Target, a DUF721 domain-containing protein from the Bacteroidota/Chlorobiota group: MRRTNTEPLKDVIQRFLKIYGGDRKIKEIKLQNSWANVVGNNVDRQTEFIKISKSTFYVKLNSSVVKHELSMMKSKIIKRLNEEVGETLINEIVFL
Starting binder, a nanobody: EVQLVESGGGLVQAGGSLRLSCVASGIKIYGSILAWYRQPPGNERDWVATIIFDYIEYADSVKGRFTVSRDNAKNTLYLQMNSLEPEDTATYYCWDFFSDIWGQGTLVTVSS

Predicted starting complex, target first:
């Protein structure tokens, strides 16, 4: 059961991205919103939050098994995320 | 570390106005995704508005009455609330998408 509904926020972000591409911060938002496409919906649902600082992608996952599995695929995930925004935006993933 | 501190809440009569502030530290509010939420007494938090750069969206229930703005130099987000109604009574929170940090909230009570 959701205590705070984030569905309206996700819709706002998606509409924003359709209108405003470009700019580093916009690309960071676009990359973060591409996470589900890269890792699949099941992993996305276990994702607590994502934060980008400088060129590092920080992600908190609710499952230690999923965290371990993804840590073995860091370079693939980095490549796929950067491809979603058409440039090298991140060069490291840190699983929190 | 990211911190958000809301202020400006209080008791106001229906039809009145209040301006809420959310002072941020540890992030720059320009270029972040920030939102106002409100929690009516005994209820879940409801989305009020979101700002991304200069792009702003509002919940239908507040559209035309509430206005989001910011002061980048003060790193402060504002919620101007006009034409307040008793159903606007709630604790108002600002929230940062990237850090997933909430402020402590500021209580707004609208009396009839």
């Amino acid at each position: 059961m959701r205590r705070t509904n984030t569905e309206p926020l996700k819709d706002v972000i998606q509409r924003f991205l359709k209108i405003y591409g470009g700019d580093r911060k916009i690309k960071e938002i676009k990359l973060q919103n591409s996470w589900a496409n890269v890792v699949g919906n099941n992993v996305d649902r276990q994702t607590e939050f994502i934060k980008i600082s400088k060129s590092t992608f920080y992600v908190k996952l609710n499952s230690s098994v999923v965290k371990h599995e993804l840590s073995m695929m860091k370079s693939k995930i980095i490549k796929r995320l950067n491809e979603e925004v058409g440039e090298t935006l991140i060069n490291e993933i840190v699983f929190l | 570390e990211v911190q958000l501190v809301e202020s400006g809440g209080g008791l106001v009569q229906a039809g009145g106005s209040l301006r809420l502030s959310c002072v941020a530290s540890g992030i720059k509010i320009y270029g972040s995704i920030l939102a106002w939420y409100r929690q009516p007494p005994g209820n879940e938090r409801d989305w009020v508005a979101t700002i991304i750069f200069d792009y702003i969206e509002y919940a239908d229930s507040v559209k035309g009455r509430f206005t989001v703005s910011r002061d980048n130099a003060k790193n402060t987000l504002y919620l101007q609330m006009n034409s307040l109604e008793p159903e606007d009574t709630a604790t108002y929170y600002c929230w940062d998408f990237f850090s997933d940090i909430w402020g402590q909230g500021t209580l707004v009570t609208v009396s009839s």

Every structure and every effect on binding described here is computed by a structure prediction model; these are presumably reasonable guesses, and nothing has been measured. Residues are numbered sequentially along each chain as shown.

## E57Y

For predicted binding to the target, is the E57Y variant an upgrade or a downgrade?

A downgrade, by the prediction, so the starting design remains the working design. Binder residue E57 sits in CDR2, where it contacts V12 and R15 of the target and forms a salt bridge with R15. Tyrosine cannot form that salt bridge, which may be part of the cost. The model does not place Y57 reliably, though, so what the new ring does instead is unknown.

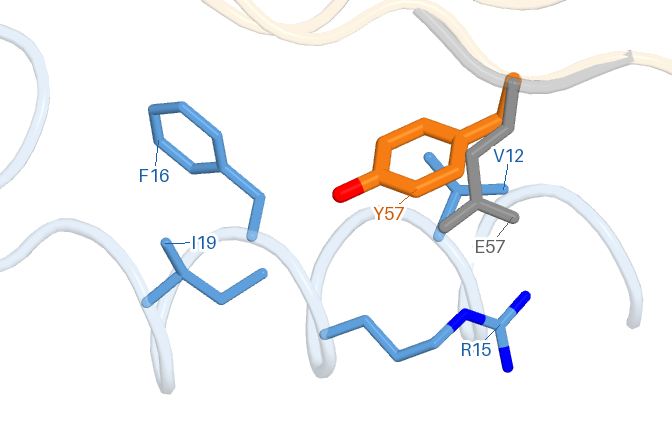
Close-up of E57Y laid onto the earlier design's pose, with the old side chain in gray, the new one in orange and target residues V12, R15, F16 and I19 in blue. In every panel, a dashed line is a polar contact in that particular model; the text goes by what most predictions agree on, which may be fewer bonds.

## F97E

Would F97E strengthen how the binder is predicted to grip the target?

No, predicted binding stays roughly where it was, and the mutation is not carried forward. F97, in CDR3, packs against target residues L9 and I13, both hydrophobic. Replacing an aromatic ring with a negative charge there would normally look costly. The model gives E97 no dependable position, so the contacts do not explain why the change is tolerated.

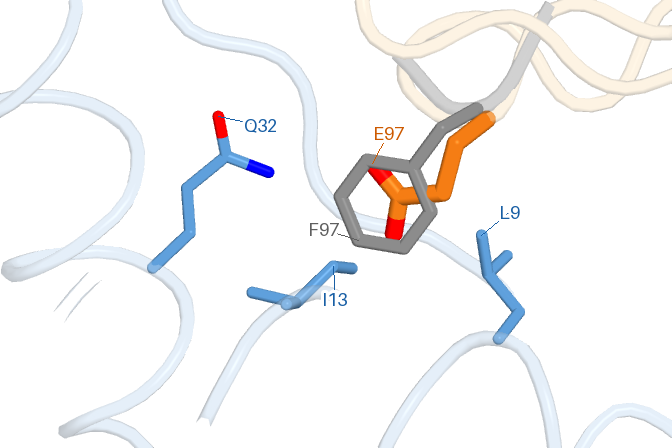
Close-up of F97E laid onto the earlier design's pose, with target residues L9, I13 and Q32.

## G31Y

Is G31Y harmful or helpful to the predicted binding?

Helpful, apparently, and G31Y joins the working design. G31, in CDR1, has no side chain and no steady contact with the target. Y31 packs against target residues Q32 and I50, its side chain hydrogen-bonds to the backbone of I50, and its own backbone hydrogen-bonds to N33. Neighboring S32 also gains a hydrogen bond to N33. In exchange, binder I33 loses I13 and F53 loses F16. The likely benefit is that tyrosine brings both an aromatic surface and a polar hydroxyl to a spot that had neither.

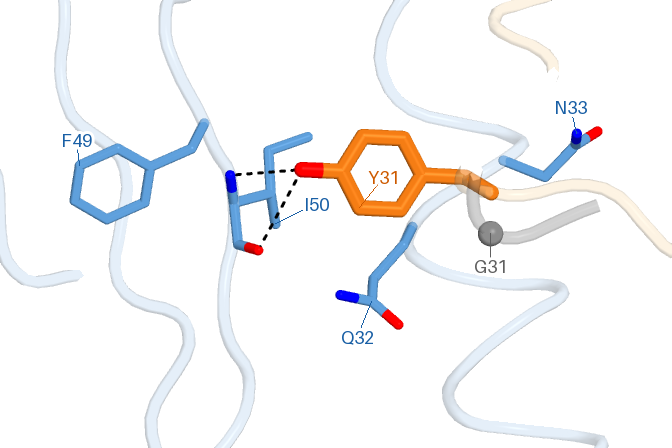
Close-up of G31Y, with the old binder laid onto the new pose and target residues Q32, N33, F49 and I50.

## F53M

Does F53M reduce the binder's predicted affinity for the target?

No, affinity seems to increase, and M53 enters the working design. This CDR2 position faces target residue I29, and both the old phenylalanine and the new methionine pack against it. Methionine keeps the side chain hydrophobic while removing the ring, so the type of contact is preserved. The listed contact is the same before and after, so it does not show where the gain comes from.

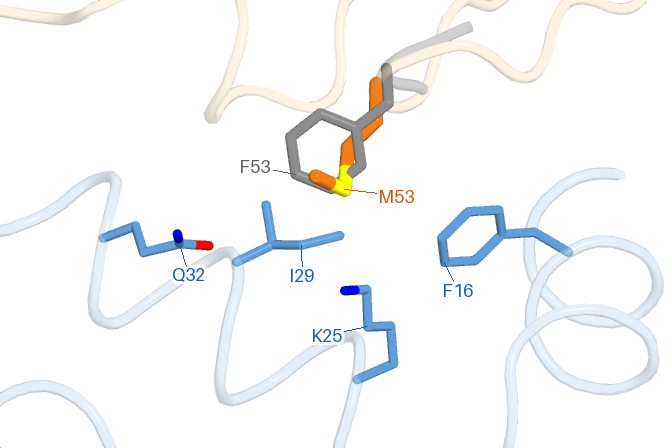
Close-up of F53M, with target residues F16, K25, I29 and Q32.

## I33L + Y55H

Would it be possible to tell how predicted binding shifts, if at all, with the I33L + Y55H variant of this binder?

It shifts sharply downward, and the working design stays unchanged. In CDR1, I33 only grazes target residue I26, while L33 packs against I13. In CDR2, Y55 packs against F16, I19 and Y20, but H55 keeps only F16. Histidine is smaller and more polar than tyrosine, so it may suit this largely hydrophobic patch less well. The two mutations arrive together, however, and the blame cannot be assigned to either with certainty.

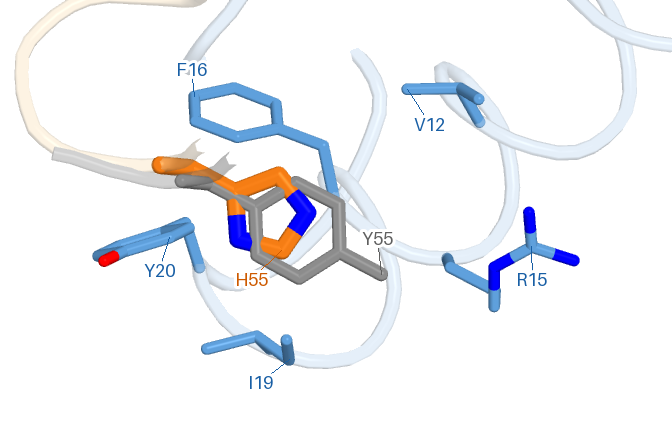
Close-up of Y55H, with target residues V12, R15, F16, I19 and Y20.

## F97Y + F98E

For predicted binding to the target, is the F97Y + F98E variant an upgrade or a downgrade?

A large downgrade, by the prediction; neither mutation is kept. Both positions are in CDR3. Y97 holds the same target contacts as F97, L9 and I13. F98 packs against I26, I29, K30 and N33, whereas E98 contacts only K30, with which it forms a salt bridge. One charge pair probably does not repay the lost hydrophobic contact. That points toward F98E, although the pair does not isolate it.

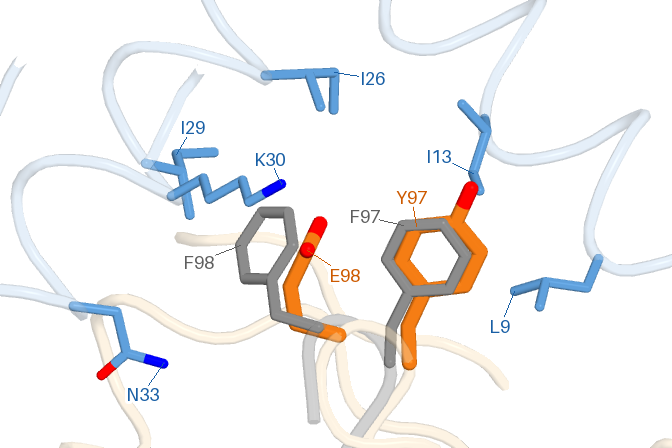
Close-up of F97Y and F98E, with target residues L9, I13, I26, I29, K30 and N33.

## Y31N + Y55F

Would Y31N + Y55F strengthen how the binder is predicted to grip the target?

No, it weakens the predicted grip severely, and the working design keeps both tyrosines. In CDR1, N31 retains the backbone hydrogen bond to target residue N33 but loses the packing on Q32, N33 and I50 and the side-chain hydrogen bond to the backbone of I50. In CDR2, F55 gains V12 and R15, keeps F16 and I19, and gives up Y20. M53 also picks up F16 and K25. With contacts growing in CDR2, the smaller side chain at 31 is the likelier culprit, though the pair leaves this unproven.

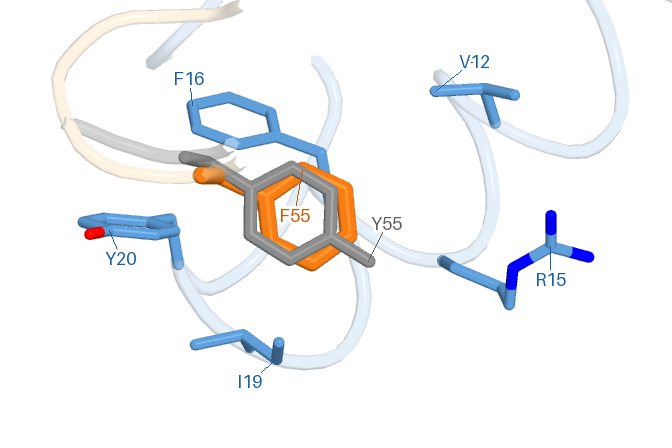
Close-up of Y55F, with target residues V12, R15, F16, I19 and Y20.

## Y30R + M53L

Is Y30R + M53L harmful or helpful to the predicted binding?

Neither, apparently; the variant comes out about level and is not carried forward. Y30, in CDR1, has no steady contact with the target, and R30 gains only a faint touch on F49. In CDR2, M53 packs against I29, and L53 keeps that contact while adding F16. Methionine and leucine are both hydrophobic and similar in size, which may be why little changes.

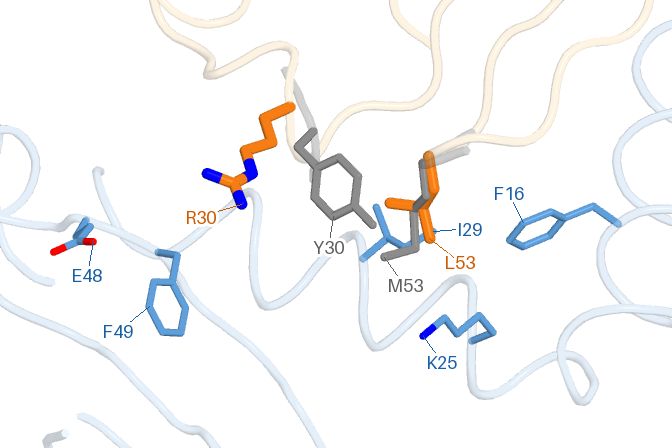
Close-up of Y30R and M53L, with target residues F16, K25, I29, E48 and F49.

## K28R + I52Y

Does K28R + I52Y reduce the binder's predicted affinity for the target?

Yes, affinity seems to fall a long way, and the working design stands. K28, in CDR1, lightly touches target residues N33, D44 and T47. I52, in CDR2, packs against I13 and F16. Neither replacement is placed with confidence, so there are no new contacts to compare. K28R preserves the positive charge, while I52Y swaps a compact side chain for a much larger one, so I52Y is the more drastic change. Which mutation does the damage remains untested.

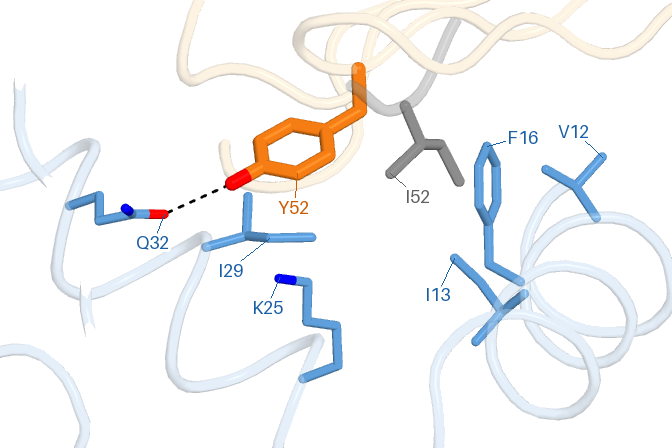
Close-up of I52Y, with target residues V12, I13, F16, K25, I29 and Q32.

## F98T

Would it be possible to tell how predicted binding shifts, if at all, with the F98T variant of this binder?

It shifts far downward, and F98 stays in the working design. Here the CDR3 position is changed alone, so the predicted loss belongs to this mutation. F98 packs against target residues I26, I29, K30 and N33. Threonine is smaller, more polar and not aromatic, so it probably cannot cover the same surface. The model finds no trustworthy position for T98.

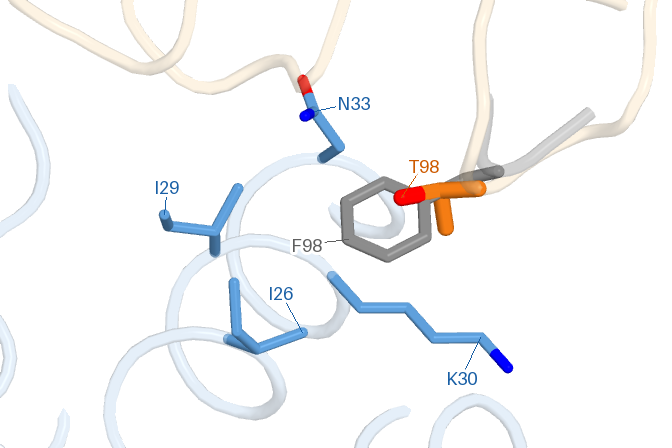
Close-up of F98T, with target residues I26, I29, K30 and N33.

## E57W + F97Y

For predicted binding to the target, is the E57W + F97Y variant an upgrade or a downgrade?

An upgrade, by the prediction, and both mutations enter the working design. In CDR2, E57 gives up V12, R15 and its salt bridge, while W57 packs against F16 and I19. In CDR3, position 97 moves from L9 and I13 to L17. The whole pose shifts: binder I33 gains L17, I26 and I29, while Y37 loses T4, W47 loses P8 and T50 loses L9. Tryptophan's large aromatic surface may repay the lost charge pair, but the shift and the paired mutation prevent a clean verdict.

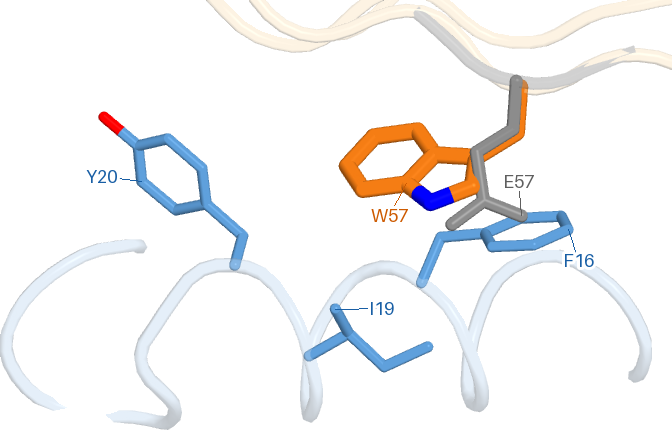
Close-up of E57W, with the old binder laid onto the new pose and target residues F16, I19 and Y20.

## Y30R + D100K

Would Y30R + D100K strengthen how the binder is predicted to grip the target?

Yes, it strengthens predicted binding, and both mutations are carried forward. In CDR1, Y30 has no steady contact, and R30 lightly touches target residues E48 and F49. In CDR3, D100 forms a salt bridge with K10 that K100 cannot make, and K100 finds no steady partner. The pose shifts again: W47 gains P8, T50 gains V12 and M53 gains F16, while I33 loses L17, I26 and I29. Arginine's positive charge may suit the neighborhood of E48, but the contacts do not clearly explain the gain, nor which mutation matters.

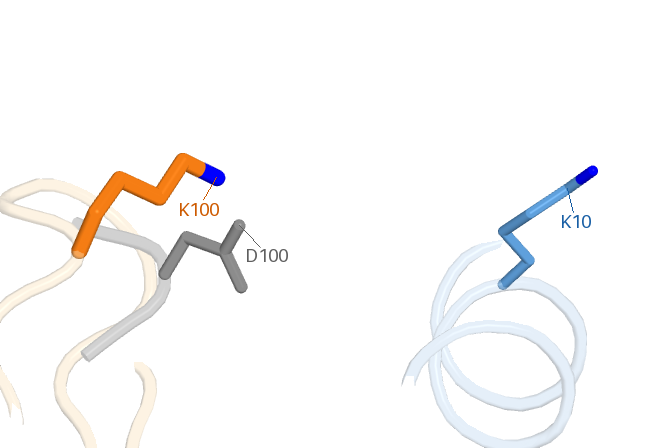
Close-up of D100K, with target residue K10.

## F98Y

Is F98Y harmful or helpful to the predicted binding?

Harmful, apparently, so the working design keeps F98. Y98 still packs against target residues I29, K30 and N33, but its packing on I26 gives way to a side-chain hydrogen bond to that residue's backbone. Binder I33 gains a contact with I26. Tyrosine differs from phenylalanine only by a hydroxyl, so the added polarity is the probable cost, even with a hydrogen bond in return.

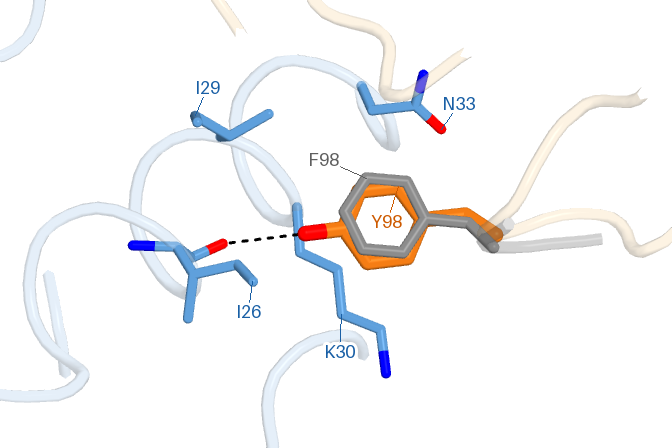
Close-up of F98Y, with target residues I26, I29, K30 and N33.

## I27L

Does I27L reduce the binder's predicted affinity for the target?

No, affinity seems steady, and the mutation is not adopted. I27, in CDR1, only brushes target residue N33, and L27 does the same. The two side chains are equal in size and both hydrophobic, so a near-neutral result fits such a light contact.

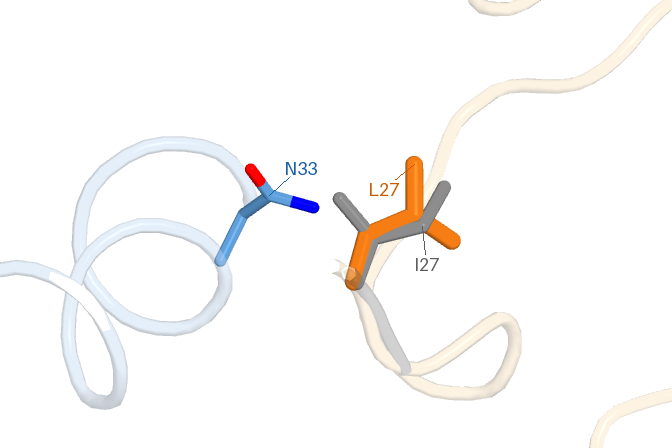
Close-up of I27L, with target residue N33.

## Y31S

Would it be possible to tell how predicted binding shifts, if at all, with the Y31S variant of this binder?

It shifts far downward, and Y31 remains in the working design. S31 keeps its packing on target residues Q32 and N33 and its backbone hydrogen bond to N33. It loses I50 altogether, both the packing and the side-chain hydrogen bond to the backbone. R30 gains a salt bridge with D44, while W57 loses R15 and Y97 loses L9. Serine is probably too small to replace tyrosine's reach to I50. This mutation is tested alone, so the predicted loss is its own.

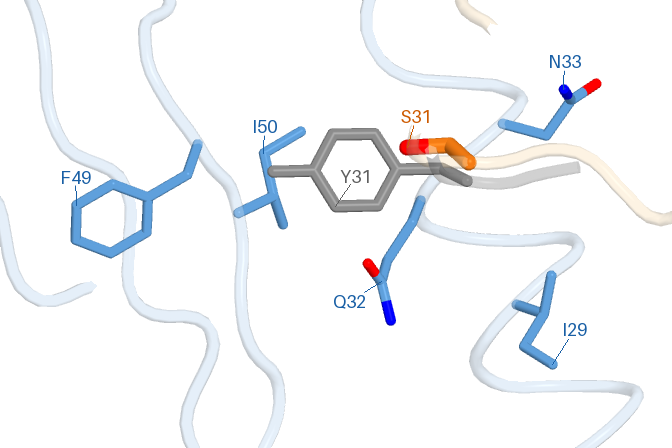
Close-up of Y31S, with target residues I29, Q32, N33, F49 and I50.

## T50Y

For predicted binding to the target, is the T50Y variant an upgrade or a downgrade?

A large downgrade, by the prediction, and T50 is retained. T50, in CDR2, packs against target residues L9 and V12. Y50 keeps both and adds P8, and binder I33 gains I26, while M53 loses Y20. On contacts alone this looks nearly even, so they do not account for so large a drop. Tyrosine's extra bulk may be poorly accommodated here, but that is only an inference.

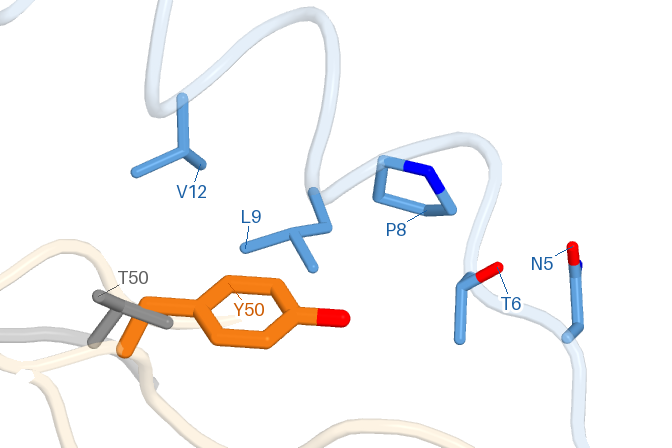
Close-up of T50Y, with target residues N5, T6, P8, L9 and V12.

## Y31R + F98Y

Would Y31R + F98Y strengthen how the binder is predicted to grip the target?

No, it weakens the predicted grip severely, and neither mutation is kept. R31 packs against target residues Q32 and I50, hydrogen-bonds through its side chain to the backbone of Q32, keeps its backbone hydrogen bond to N33 and forms a salt bridge with D44. It loses the side-chain hydrogen bond to the backbone of I50. Y98 hydrogen-bonds to the backbone of I26 but packs only on K30, while I33 gains I29. F98Y alone costs less than this pair, so Y31R probably adds to the loss, despite its new charge pair.

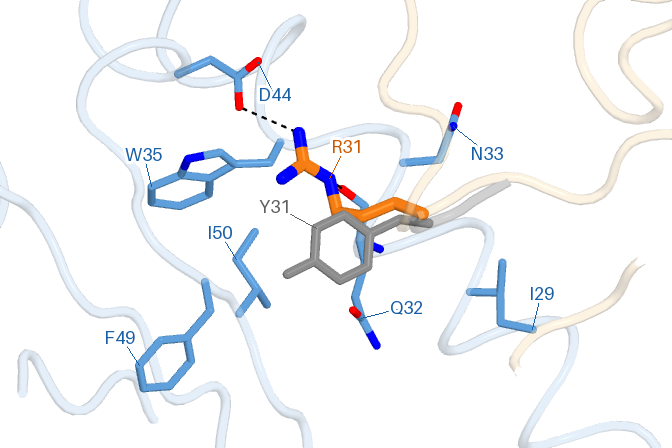
Close-up of Y31R, with target residues I29, Q32, N33, W35, D44, F49 and I50.

## What this target wants from a binder

The best design overall is the working design as it now stands, carrying Y30R, G31Y, F53M, E57W, F97Y and D100K. It is predicted to bind far better than the starting nanobody.

Final design: EVQLVESGGGLVQAGGSLRLSCVASGIKIRYSILAWYRQPPGNERDWVATIIMDYIWYADSVKGRFTVSRDNAKNTLYLQMNSLEPEDTATYYCWDYFSKIWGQGTLVTVSS

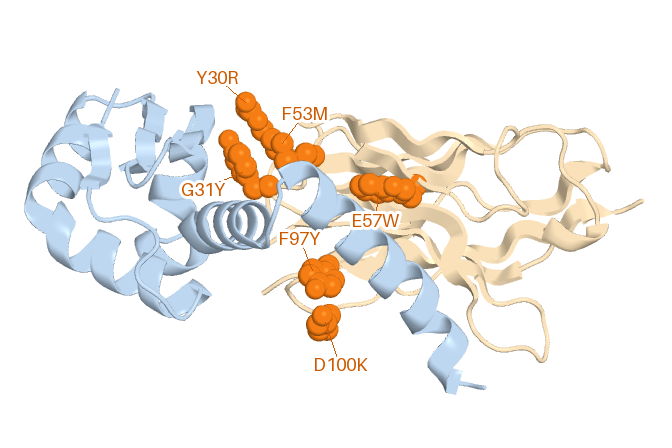
The whole final complex, with the target in pale blue, the binder in pale orange and the side chains that differ from the start as orange spheres.

The predictions favor a binder that covers the target's hydrophobic surface, from L9, V12 and F16 to I26 and I29, with well-chosen hydrophobic and aromatic side chains.

Two positions stand out. Position 98 wants phenylalanine: threonine and tyrosine each lose ground alone, and glutamate does badly in a pair. Position 31 wants tyrosine, which combines packing with a hydrogen bond to the backbone of I50. Serine fails there alone, and asparagine and arginine sit in failed pairs.

In CDR2, position 53 suits a flexible or branched hydrophobic side chain, with methionine predicted better than phenylalanine and leucine about level in a pair. Position 50 favors small threonine over tyrosine. Position 57 accepts tryptophan, though only alongside F97Y, while tyrosine tested alone in the original setting does worse. Tyrosine at 55 and isoleucine at 52 look worth keeping, but their replacements were only tried in pairs.

Other positions are more forgiving. Position 97 tolerates glutamate in the early design and tyrosine in a successful pair, and I27L changes little. Y30R and D100K help together, for reasons that remain unclear.

What to avoid is trading hydrophobic cover for a charge or a small polar group at 98, shrinking the side chain at 31, or adding bulk at 50. A new salt bridge or an extra contact does not reliably rescue such changes in these predictions.